Sequence changes in an antibody Fv modelled against a YtkA-like domain

The target was the YtkA-like domain-containing protein of Rhizocola hellebori.

Target sequence: MTRRLPVPLLLAGLMMLTACQAPPPVSLDEKTASYSVSLQLDGATLGQRTATIELSGPEPSQVVLSPAMRQMGMTGPEALATKVDEGRYEARGEFFSMLGGWEIAVRIDGPSGQEVATFDVEVVP

Starting Fv (heavy chain H: and light chain L:, each numbered sequentially; target residues carry no prefix): VH: QVQLQQSGAELVRPGTSVKVSCKASGYDITYYAMEWIKQRPGQGLEWIGVIEPYDDIINYNEKFRVKATLTADKSSSTAYMQLSSLTSDDSAVYFCARGNLRYWGQGTLVTVSA VL: DIVMTQAAPSVPVTPGESVSISCRSSKSLLEYEEDTRLFWFLQRPGQSPQVLIYRASNRYSGVPDRFSGSGSGTAFTLRISRVEAEDVGVYYCMQDLELPLTFGSGTRLEIK

Here is the predicted structure of the unmutated complex.
């Protein structure tokens, strides 16, 4: 089923209110020595967020997210990511306490030691 | 595209104050931190501090906590830095910057002359 | 405050040759076992600074691959291979491990 409906123009008007209130998801990719890392956030906004981490590489023993806003000298709470499927991990938390530029460090404890992928996230209302 | 347009050069006398402006376009200044940096001729770069206008949160480099006052006017999309009790050591180019120092204004020359 | 030291105030280079610019920090910039909080900026004549390298060795988008950063702990190097005329300017290292953010004193790259 396509996202375009036979009556799309009228529905577009009605859907504007819903779409304008939902934060867009964010998807970012980085690499480490042993991993390809995909980070997906259900929104780059304040409040409770869900992060999904897709890893391509050796099975890690632990995955932790560490959010920080460097220019303000602030950190968010670390979140342990739990395995939800092969190569897929999920973490929940209030990662962002301010608007603006944050980093999320995805710390991966792998067979060769800890590796870190760092993602730049612009937090908006 | 993000642009930061700063006010023009200032020639001022010791003991006075000056206010440098930084007008933002291409984004809503309300929601993003703005940083200020000092550059004296031949003396590199010094970070002055940062203001986050949404919650009006300010963090100063302690060296500048008495010297500089950071403010923002959300309705005009303009950030300000006021320098007080000016001395010759305050003669410098001052930059505003955003996004962890990725986007910079063009700089404002302040000359303090007796 | 973390002190950033660039011992050479200038470095001459012949176009087409390679050059290295050094920076040292007063404490280790290593965060987490692999994340080094060191940045390199270029300020061309009459321009505002622009970031070249983030987290010691990563090039920002649009930065030519002839720029490379290396080092960890307290000693860092920016290498510029096959220097071009547009590379002229002052290079600054910076740390964001702790506030205040601090910069080195700069190293001017001079053609000749």
């Amino acid at each position: 089923m396509t996202r375009r409906l036979p009556v799309p123009l009228l529905l577009a008007g009605l859907m504007m209110l819903t779409a304008c209130q939902a934060p867009p998801p964010v998807s970012l990719d980085e690499k480490t020595a042993s991993y390809s890392v995909s980070l997906q956030l259900d929104g780059a906004t304040l409040g409770q967020r869900t992060a999904t981490i897709e890893l391509s590489g050796p099975e890690p023993s632990q995955v932790v997210l560490s959010p920080a806003m460097r220019q303000m000298g602030m950190t968010g709470p670390e979140a342990l990511a739990t395995k939800v499927d092969e190569g897929r991990y999920e973490a929940r938390g209030e990662f962002f306490s301010m608007l603006g530029g944050w980093e999320i460090a995805v710390r991966i404890d792998g067979p060769s030691g800890q590796e870190v992928a760092t993602f730049d996230v612009e937090v908006v209302p | 595209q993000v642009q930061l347009q700063q006010s023009g050069a200032e020639l001022v006398r010791p003991g006075t104050s000056v206010k440098v402006s930084c007008k933002a376009s291409g984004y809503d200044i309300t929601y993003y931190a703005m940083e200020w940096i000092k550059q004296r001729p031949g003396q590199g770069l010094e970070w002055i501090g940062v203001i986050e206008p949404y919650d009006d949160i300010i963090n100063y480099n302690e060296k500048f906590r008495v010297k500089a006052t950071l403010t923002a006017d959300k309705s005009s999309s303009t950030a300000y830095m006021q320098l007080s009790s000016l001395t010759s050591d305050d003669s410098a180019v001052y930059f505003c910057a955003r996004g962890n120092l990725r986007y910079w204004g063009q700089g404002t020359l302040v000359t303090v002359s007796a | 405050d973390i002190v950033m030291t660039q011992a050479a105030p200038s470095v001459p280079v012949t176009p087409g040759e390679s050059v290295s610019i050094s920076c040292r920090s007063s404490k280790s910039l290593l965060e987490y076992e692999e994340d080094t909080r060191l940045f390199w900026f270029l300020q061309r004549p009459g321009q505002s600074p622009q970031v070249l390298i983030y987290r010691a060795s990563n090039r920002y988008s649009g930065v030519p691959d002839r720029f490379s950063g290396s080092g960890s702990g307290t000693a860092f190097t920016l290498r510029i291979s096959r220097v071009e005329a547009e590379d002229v300017g002052v290079y600054y290292c910076m740390q964001d491990l702790e506030l205040p953010l601090t910069f080195g004193s700069g190293t001017r790259l001079e053609i000749k």

All structures and binding outcomes were computational predictions, not measurements.

1. The first candidate combined L:Y32D and L:L99D, and predicted binding was greatly reduced relative to the starting design. L:Tyr32 in CDR-L1 had rested against Ala105, Arg107 and Val116 on the target's strands, and L:Leu99 in CDR-L3 against Gln71, Met72 and Gly73. The candidate could not be placed reliably. Short, charged aspartates probably covered these surfaces poorly, although the two effects could not be separated.

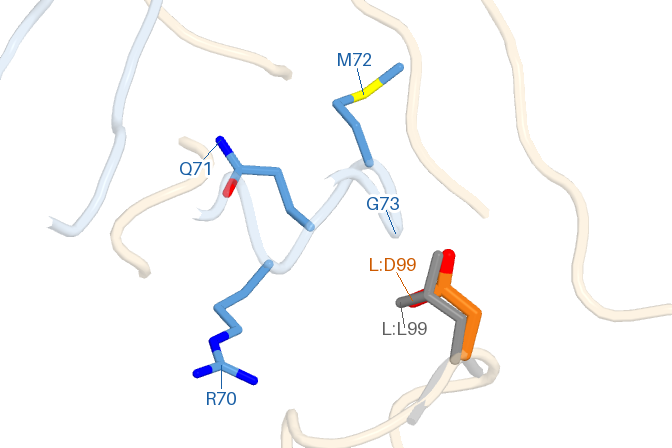
L:L99D overlaid on the earlier pose near Arg70, Gln71, Met72 and Gly73, with the old side chain gray, the new one orange and target residues blue. Dashes in these pictures mark polar contacts in a single prediction; only those that persist from model to model count as bonds in the text.

2. With H:Y32F and H:I57P, the modelled interface deteriorated sharply. H:Tyr32 in CDR-H1 had lain against Glu122, and H:Ile57 in CDR-H2 against Met72 and Met98. No dependable binding mode emerged. Phenylalanine lacks a polar group to offer the glutamate, and proline may have distorted CDR-H2; either could have been responsible.

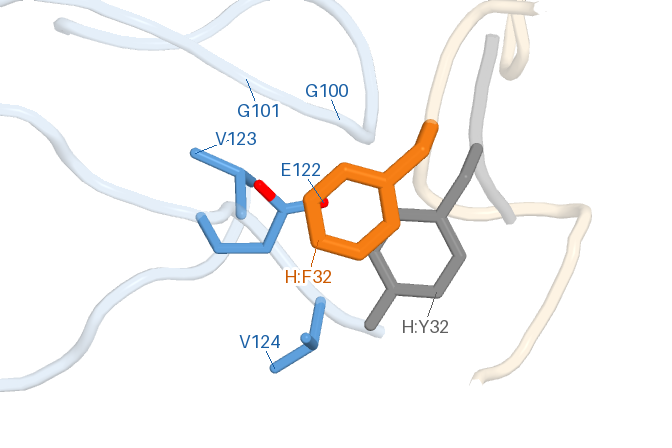
H:Y32F overlaid on the earlier pose near Gly100, Gly101, Glu122, Val123 and Val124.

3. L:E34V and L:D35M, both in CDR-L1, improved predicted binding. L:Glu34 had sat against Glu115, whereas the valine met Val116; L:Asp35 had only grazed Thr118, whereas the methionine lay against both Val116 and Thr118. Nonpolar side chains plausibly suited this strand better than acids. The hydrogen bond from L:Arg55 shifted from the backbone of Thr118 to its side chain, and L:Asp96 no longer sat close to the like-charged Glu103, although H:Glu35 and L:Leu99 lost contact with Gln71. This candidate became the incumbent.

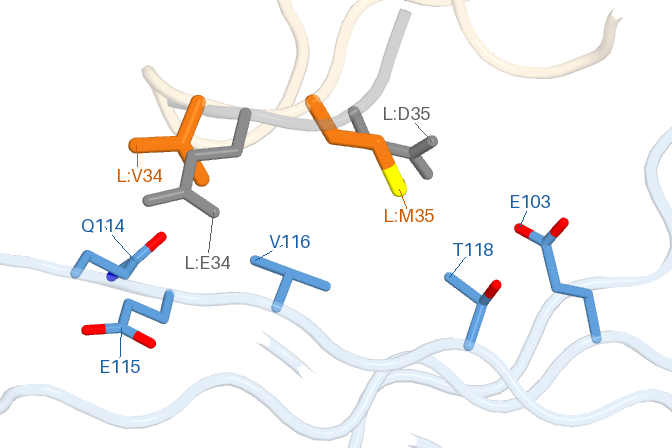
L:E34V and L:D35M beside Glu103, Gln114, Glu115, Val116 and Thr118.

4. The pairing of H:N59Y with L:D96V was predicted to impair binding severely. In the incumbent, H:Asn59 in CDR-H2 only brushed Met72, and L:Asp96 in CDR-L3 only brushed Arg70. The candidate's position on the target was uncertain, and such faint contacts did not explain so large a loss. Crowding by tyrosine or removal of a negative charge near Arg70 remained possibilities.

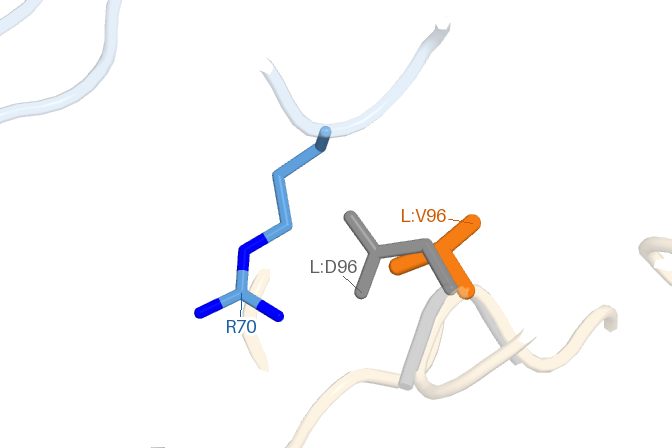
L:D96V overlaid on the earlier pose next to Arg70.

5. Predicted binding fell steeply with L:E31S and L:R55T. L:Glu31 in CDR-L1 had formed a salt bridge with Arg70, while L:Arg55 in CDR-L2 had formed one with Glu103 and had also lain against and hydrogen-bonded to Thr118. No trustworthy complex was obtained. Serine and threonine are short and uncharged, so the loss of charge pairing was a likely cause.

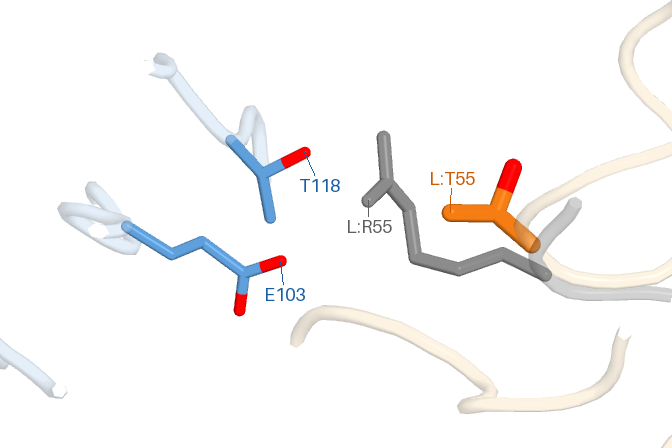
L:R55T overlaid on the earlier pose beside Glu103 and Thr118.

6. The next candidate carried H:Y31D and L:R37P, and its modelled interface was far poorer. H:Tyr31 in CDR-H1 had covered Leu99 and Pro125, nonpolar loop residues ill suited to an aspartate. L:Arg37 in CDR-L1 had bridged to Glu103 while lying against Arg70, despite their shared charge. Proline could supply no such bridge and would constrain the backbone. The model found no reliable placement, and either change might have accounted for that.

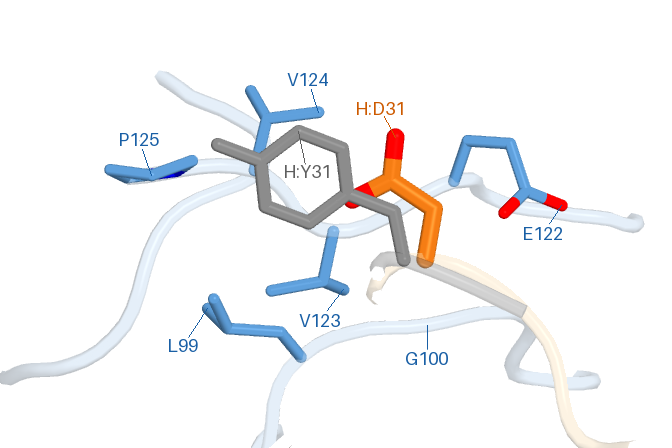
H:Y31D overlaid on the earlier pose near Leu99, Gly100, Val124 and Pro125.

7. With H:Y32H and H:E52Q, the modelled interface improved. Histidine preserved the contact and hydrogen bond that H:Tyr32 made with Glu122 in the incumbent. In CDR-H2, H:Gln52 stayed against Met72 and Met98, as the glutamate had, and added a hydrogen bond to the backbone of Leu99. A neutral amide able to donate a hydrogen bond probably suited this methionine-lined site better than a charge, though neither change was tested alone. L:Leu99 gained contact with Met72, while L:Tyr32 lost Val116. Both changes were carried forward in the new incumbent.

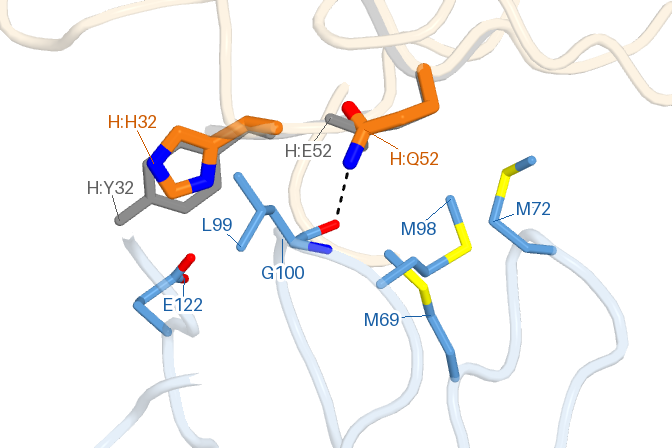
H:E52Q and H:Y32H near Met72, Met98, Leu99 and Glu122, with the old binder overlaid on the new pose.

8. Combining H:Y31W with L:R37P greatly reduced predicted binding. Besides covering Leu99 and Pro125, H:Tyr31 had by now acquired a main-chain hydrogen bond with Gly100, and L:Arg37 still paired with Glu103. The candidate gave no credible pose from which to read new contacts. Tryptophan preserved aromatic character, so suspicion fell more on the proline, shared with candidate 6.

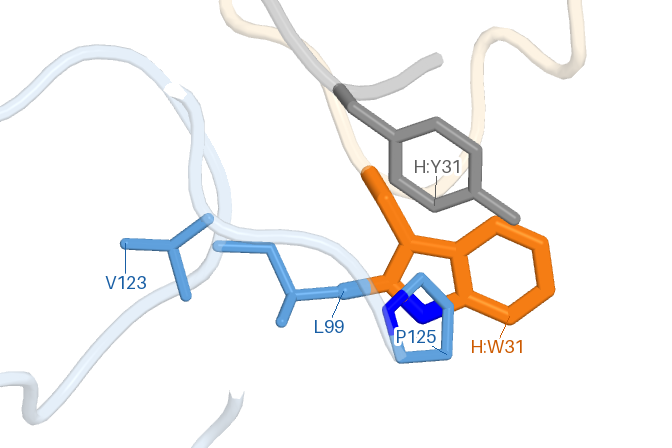
H:Y31W shown with Leu99, Val123 and Pro125.

9. L:E31A together with L:R37Q was predicted to weaken binding substantially. The alanine only skimmed Arg70, where the glutamate had formed a salt bridge, and the glutamine stayed against Arg70 but lost the arginine's bridge to Glu103. L:Tyr32 gained a hydrogen bond to Arg70 but left Arg107, and both the H:Tyr31–Gly100 bond and the H:Ala33–Gln71 contact disappeared. The salt bridges apparently outweighed any relief from removing the repulsion between L:Arg37 and Arg70.

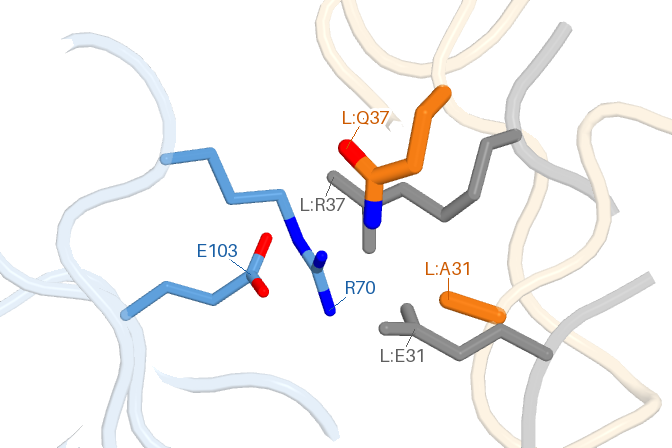
L:R37Q and L:E31A beside Arg70 and Glu103.

10. Predicted binding was reduced by H:Y54R and H:D55G, neighbouring changes in CDR-H2. Arginine kept the tyrosine's contact with Leu99, glycine gave up the aspartate's marginal contact with Met98, and L:Leu99 regained Gln71. These small shifts did not clearly explain the result. An aromatic ring may have matched Leu99 better than a charged chain, or glycine may have loosened the loop.

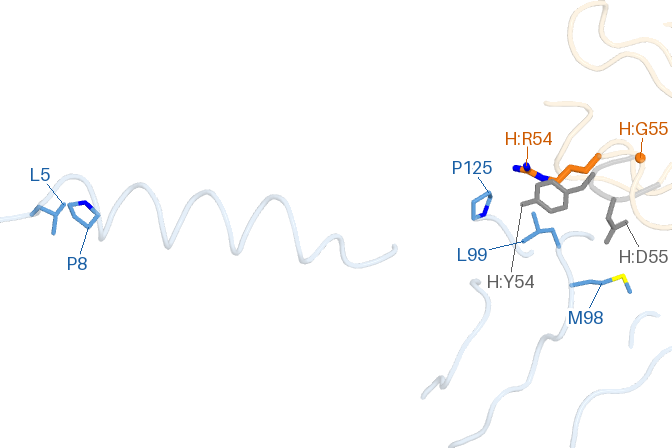
H:Y54R and H:D55G shown with Met98, Leu99 and Pro125.

11. H:Y31W and H:D55E together were predicted to improve binding. Tryptophan kept the main-chain bond with Gly100 and the contact with Pro125 while exchanging Leu99 for Val124; its broader ring plausibly suited the target's nonpolar C-terminal end. H:Glu55 made no lasting contact, although an indirect contribution could not be excluded. The backbones of L:Asp96 and L:Leu97 gained hydrogen bonds to Arg70 and H:Glu35 returned to Gln71, while the H:Ala33–Gln71 and L:Val34–Gln114 contacts were lost. This candidate became the incumbent, further implicating the proline in the outcome of candidate 8.

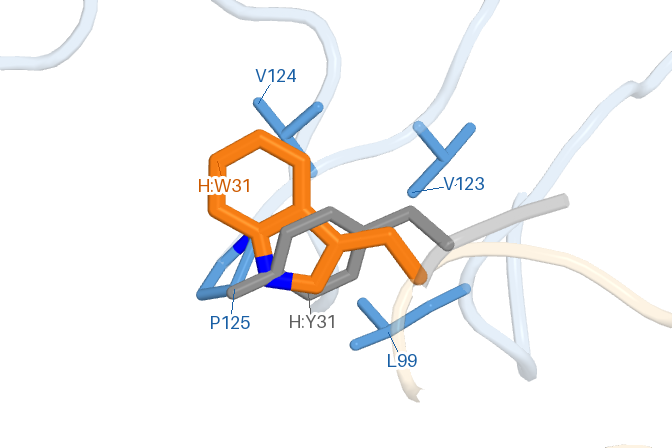
H:Y31W beside Leu99, Val123, Val124 and Pro125.

12. The modelled interface deteriorated markedly with H:I57V and L:R37P. Valine retained the isoleucine's contacts with Met72 and Met98, but proline lost the bridge to Glu103 and scarcely reached Arg70. Although L:Asp96 now leaned on Arg70, its backbone bond to that residue vanished, as did that of L:Leu97, and H:Ala33 left Met72. The damage thus appeared to centre on the light chain's hold on Arg70 and Glu103.

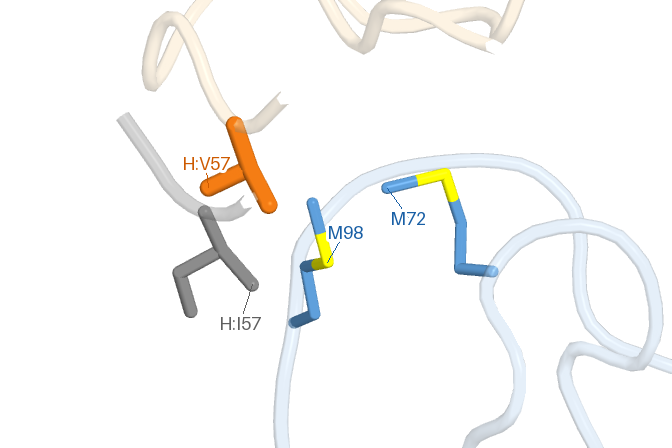
H:I57V beside Met72 and Met98.

13. H:A33S with L:R37P left predicted binding far below that of the incumbent. H:Ala33 in CDR-H1 had rested on Met72, whereas the more polar serine only glanced off Met69 and Met72. Proline again forfeited the Glu103 bridge and most of the contact with Arg70, and the backbone bond from L:Leu97 to Arg70 was lost. Because every candidate with this proline had fared badly, the serine's own effect could not be judged.

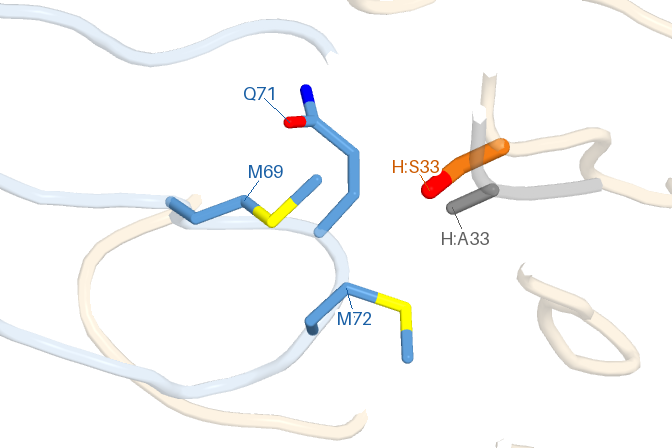
H:A33S beside Met69, Gln71 and Met72.

14. With H:I57V and L:L29V, predicted binding was essentially unchanged. H:Val57 again met Met72 and Met98, and neither leucine nor valine at L:29 in CDR-L1 engaged the target consistently. L:Tyr32 gained a backbone hydrogen bond involving Gln114, without evident benefit. Valine therefore seemed tolerable at H:57, pointing to L:R37P as the main liability in candidate 12. The incumbent was retained.

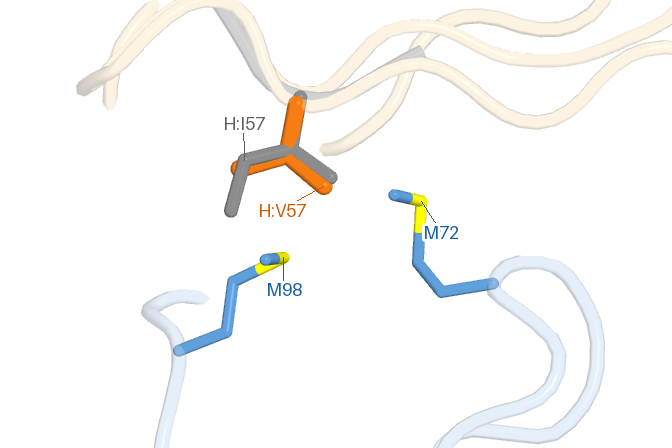
H:I57V shown with Met72 and Met98.

The best design overall was candidate 11, which had a confidently modelled interface and far better predicted binding than the starting Fv. It carried H:Y31W, H:Y32H, H:E52Q, H:D55E, L:E34V and L:D35M.

Final sequence: VH: QVQLQQSGAELVRPGTSVKVSCKASGYDITWHAMEWIKQRPGQGLEWIGVIQPYEDIINYNEKFRVKATLTADKSSSTAYMQLSSLTSDDSAVYFCARGNLRYWGQGTLVTVSA VL: DIVMTQAAPSVPVTPGESVSISCRSSKSLLEYEVMTRLFWFLQRPGQSPQVLIYRASNRYSGVPDRFSGSGSGTAFTLRISRVEAEDVGVYYCMQDLELPLTFGSGTRLEIK

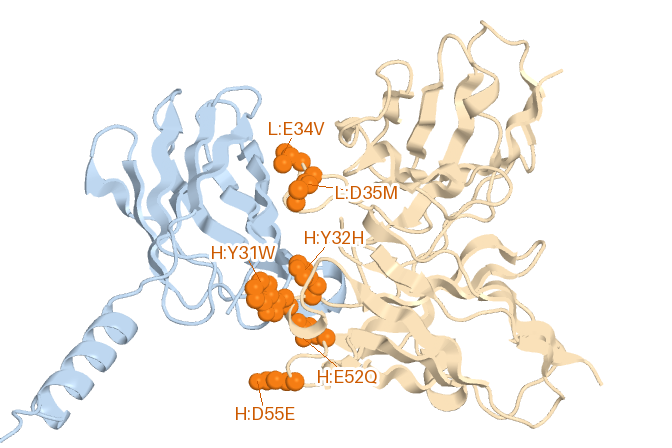
The final complex, with the target pale blue, the binder pale orange and side chains differing from the start shown as orange spheres.

The predictions favored a binder that met the target's charged centre with complementary charges: glutamate at L:31 for Arg70, and arginines at L:37 and L:55 for Glu103, supported by CDR-L3 backbone bonds to Arg70. Around this centre they favored nonpolar side chains at L:34 and L:35 along Val116 and Thr118, and aromatic rings at L:32 over Ala105 and Arg107, at H:54 against Leu99, and at H:31 against Val124 and Pro125. Met72 and Met98 were best served by a branched aliphatic residue at H:57 and a neutral amide at H:52 that could also bond to the Leu99 backbone. Glu122 suited a ring able to form a hydrogen bond at H:32.

Because the changes came in pairs, these individual preferences remained inferences. The clearest things to avoid were proline at L:37 and removal of the salt bridges. More tentatively, the predictions argued against aspartate at H:31, L:32 or L:99, proline at H:57, and the combination of tyrosine at H:59 with valine at L:96.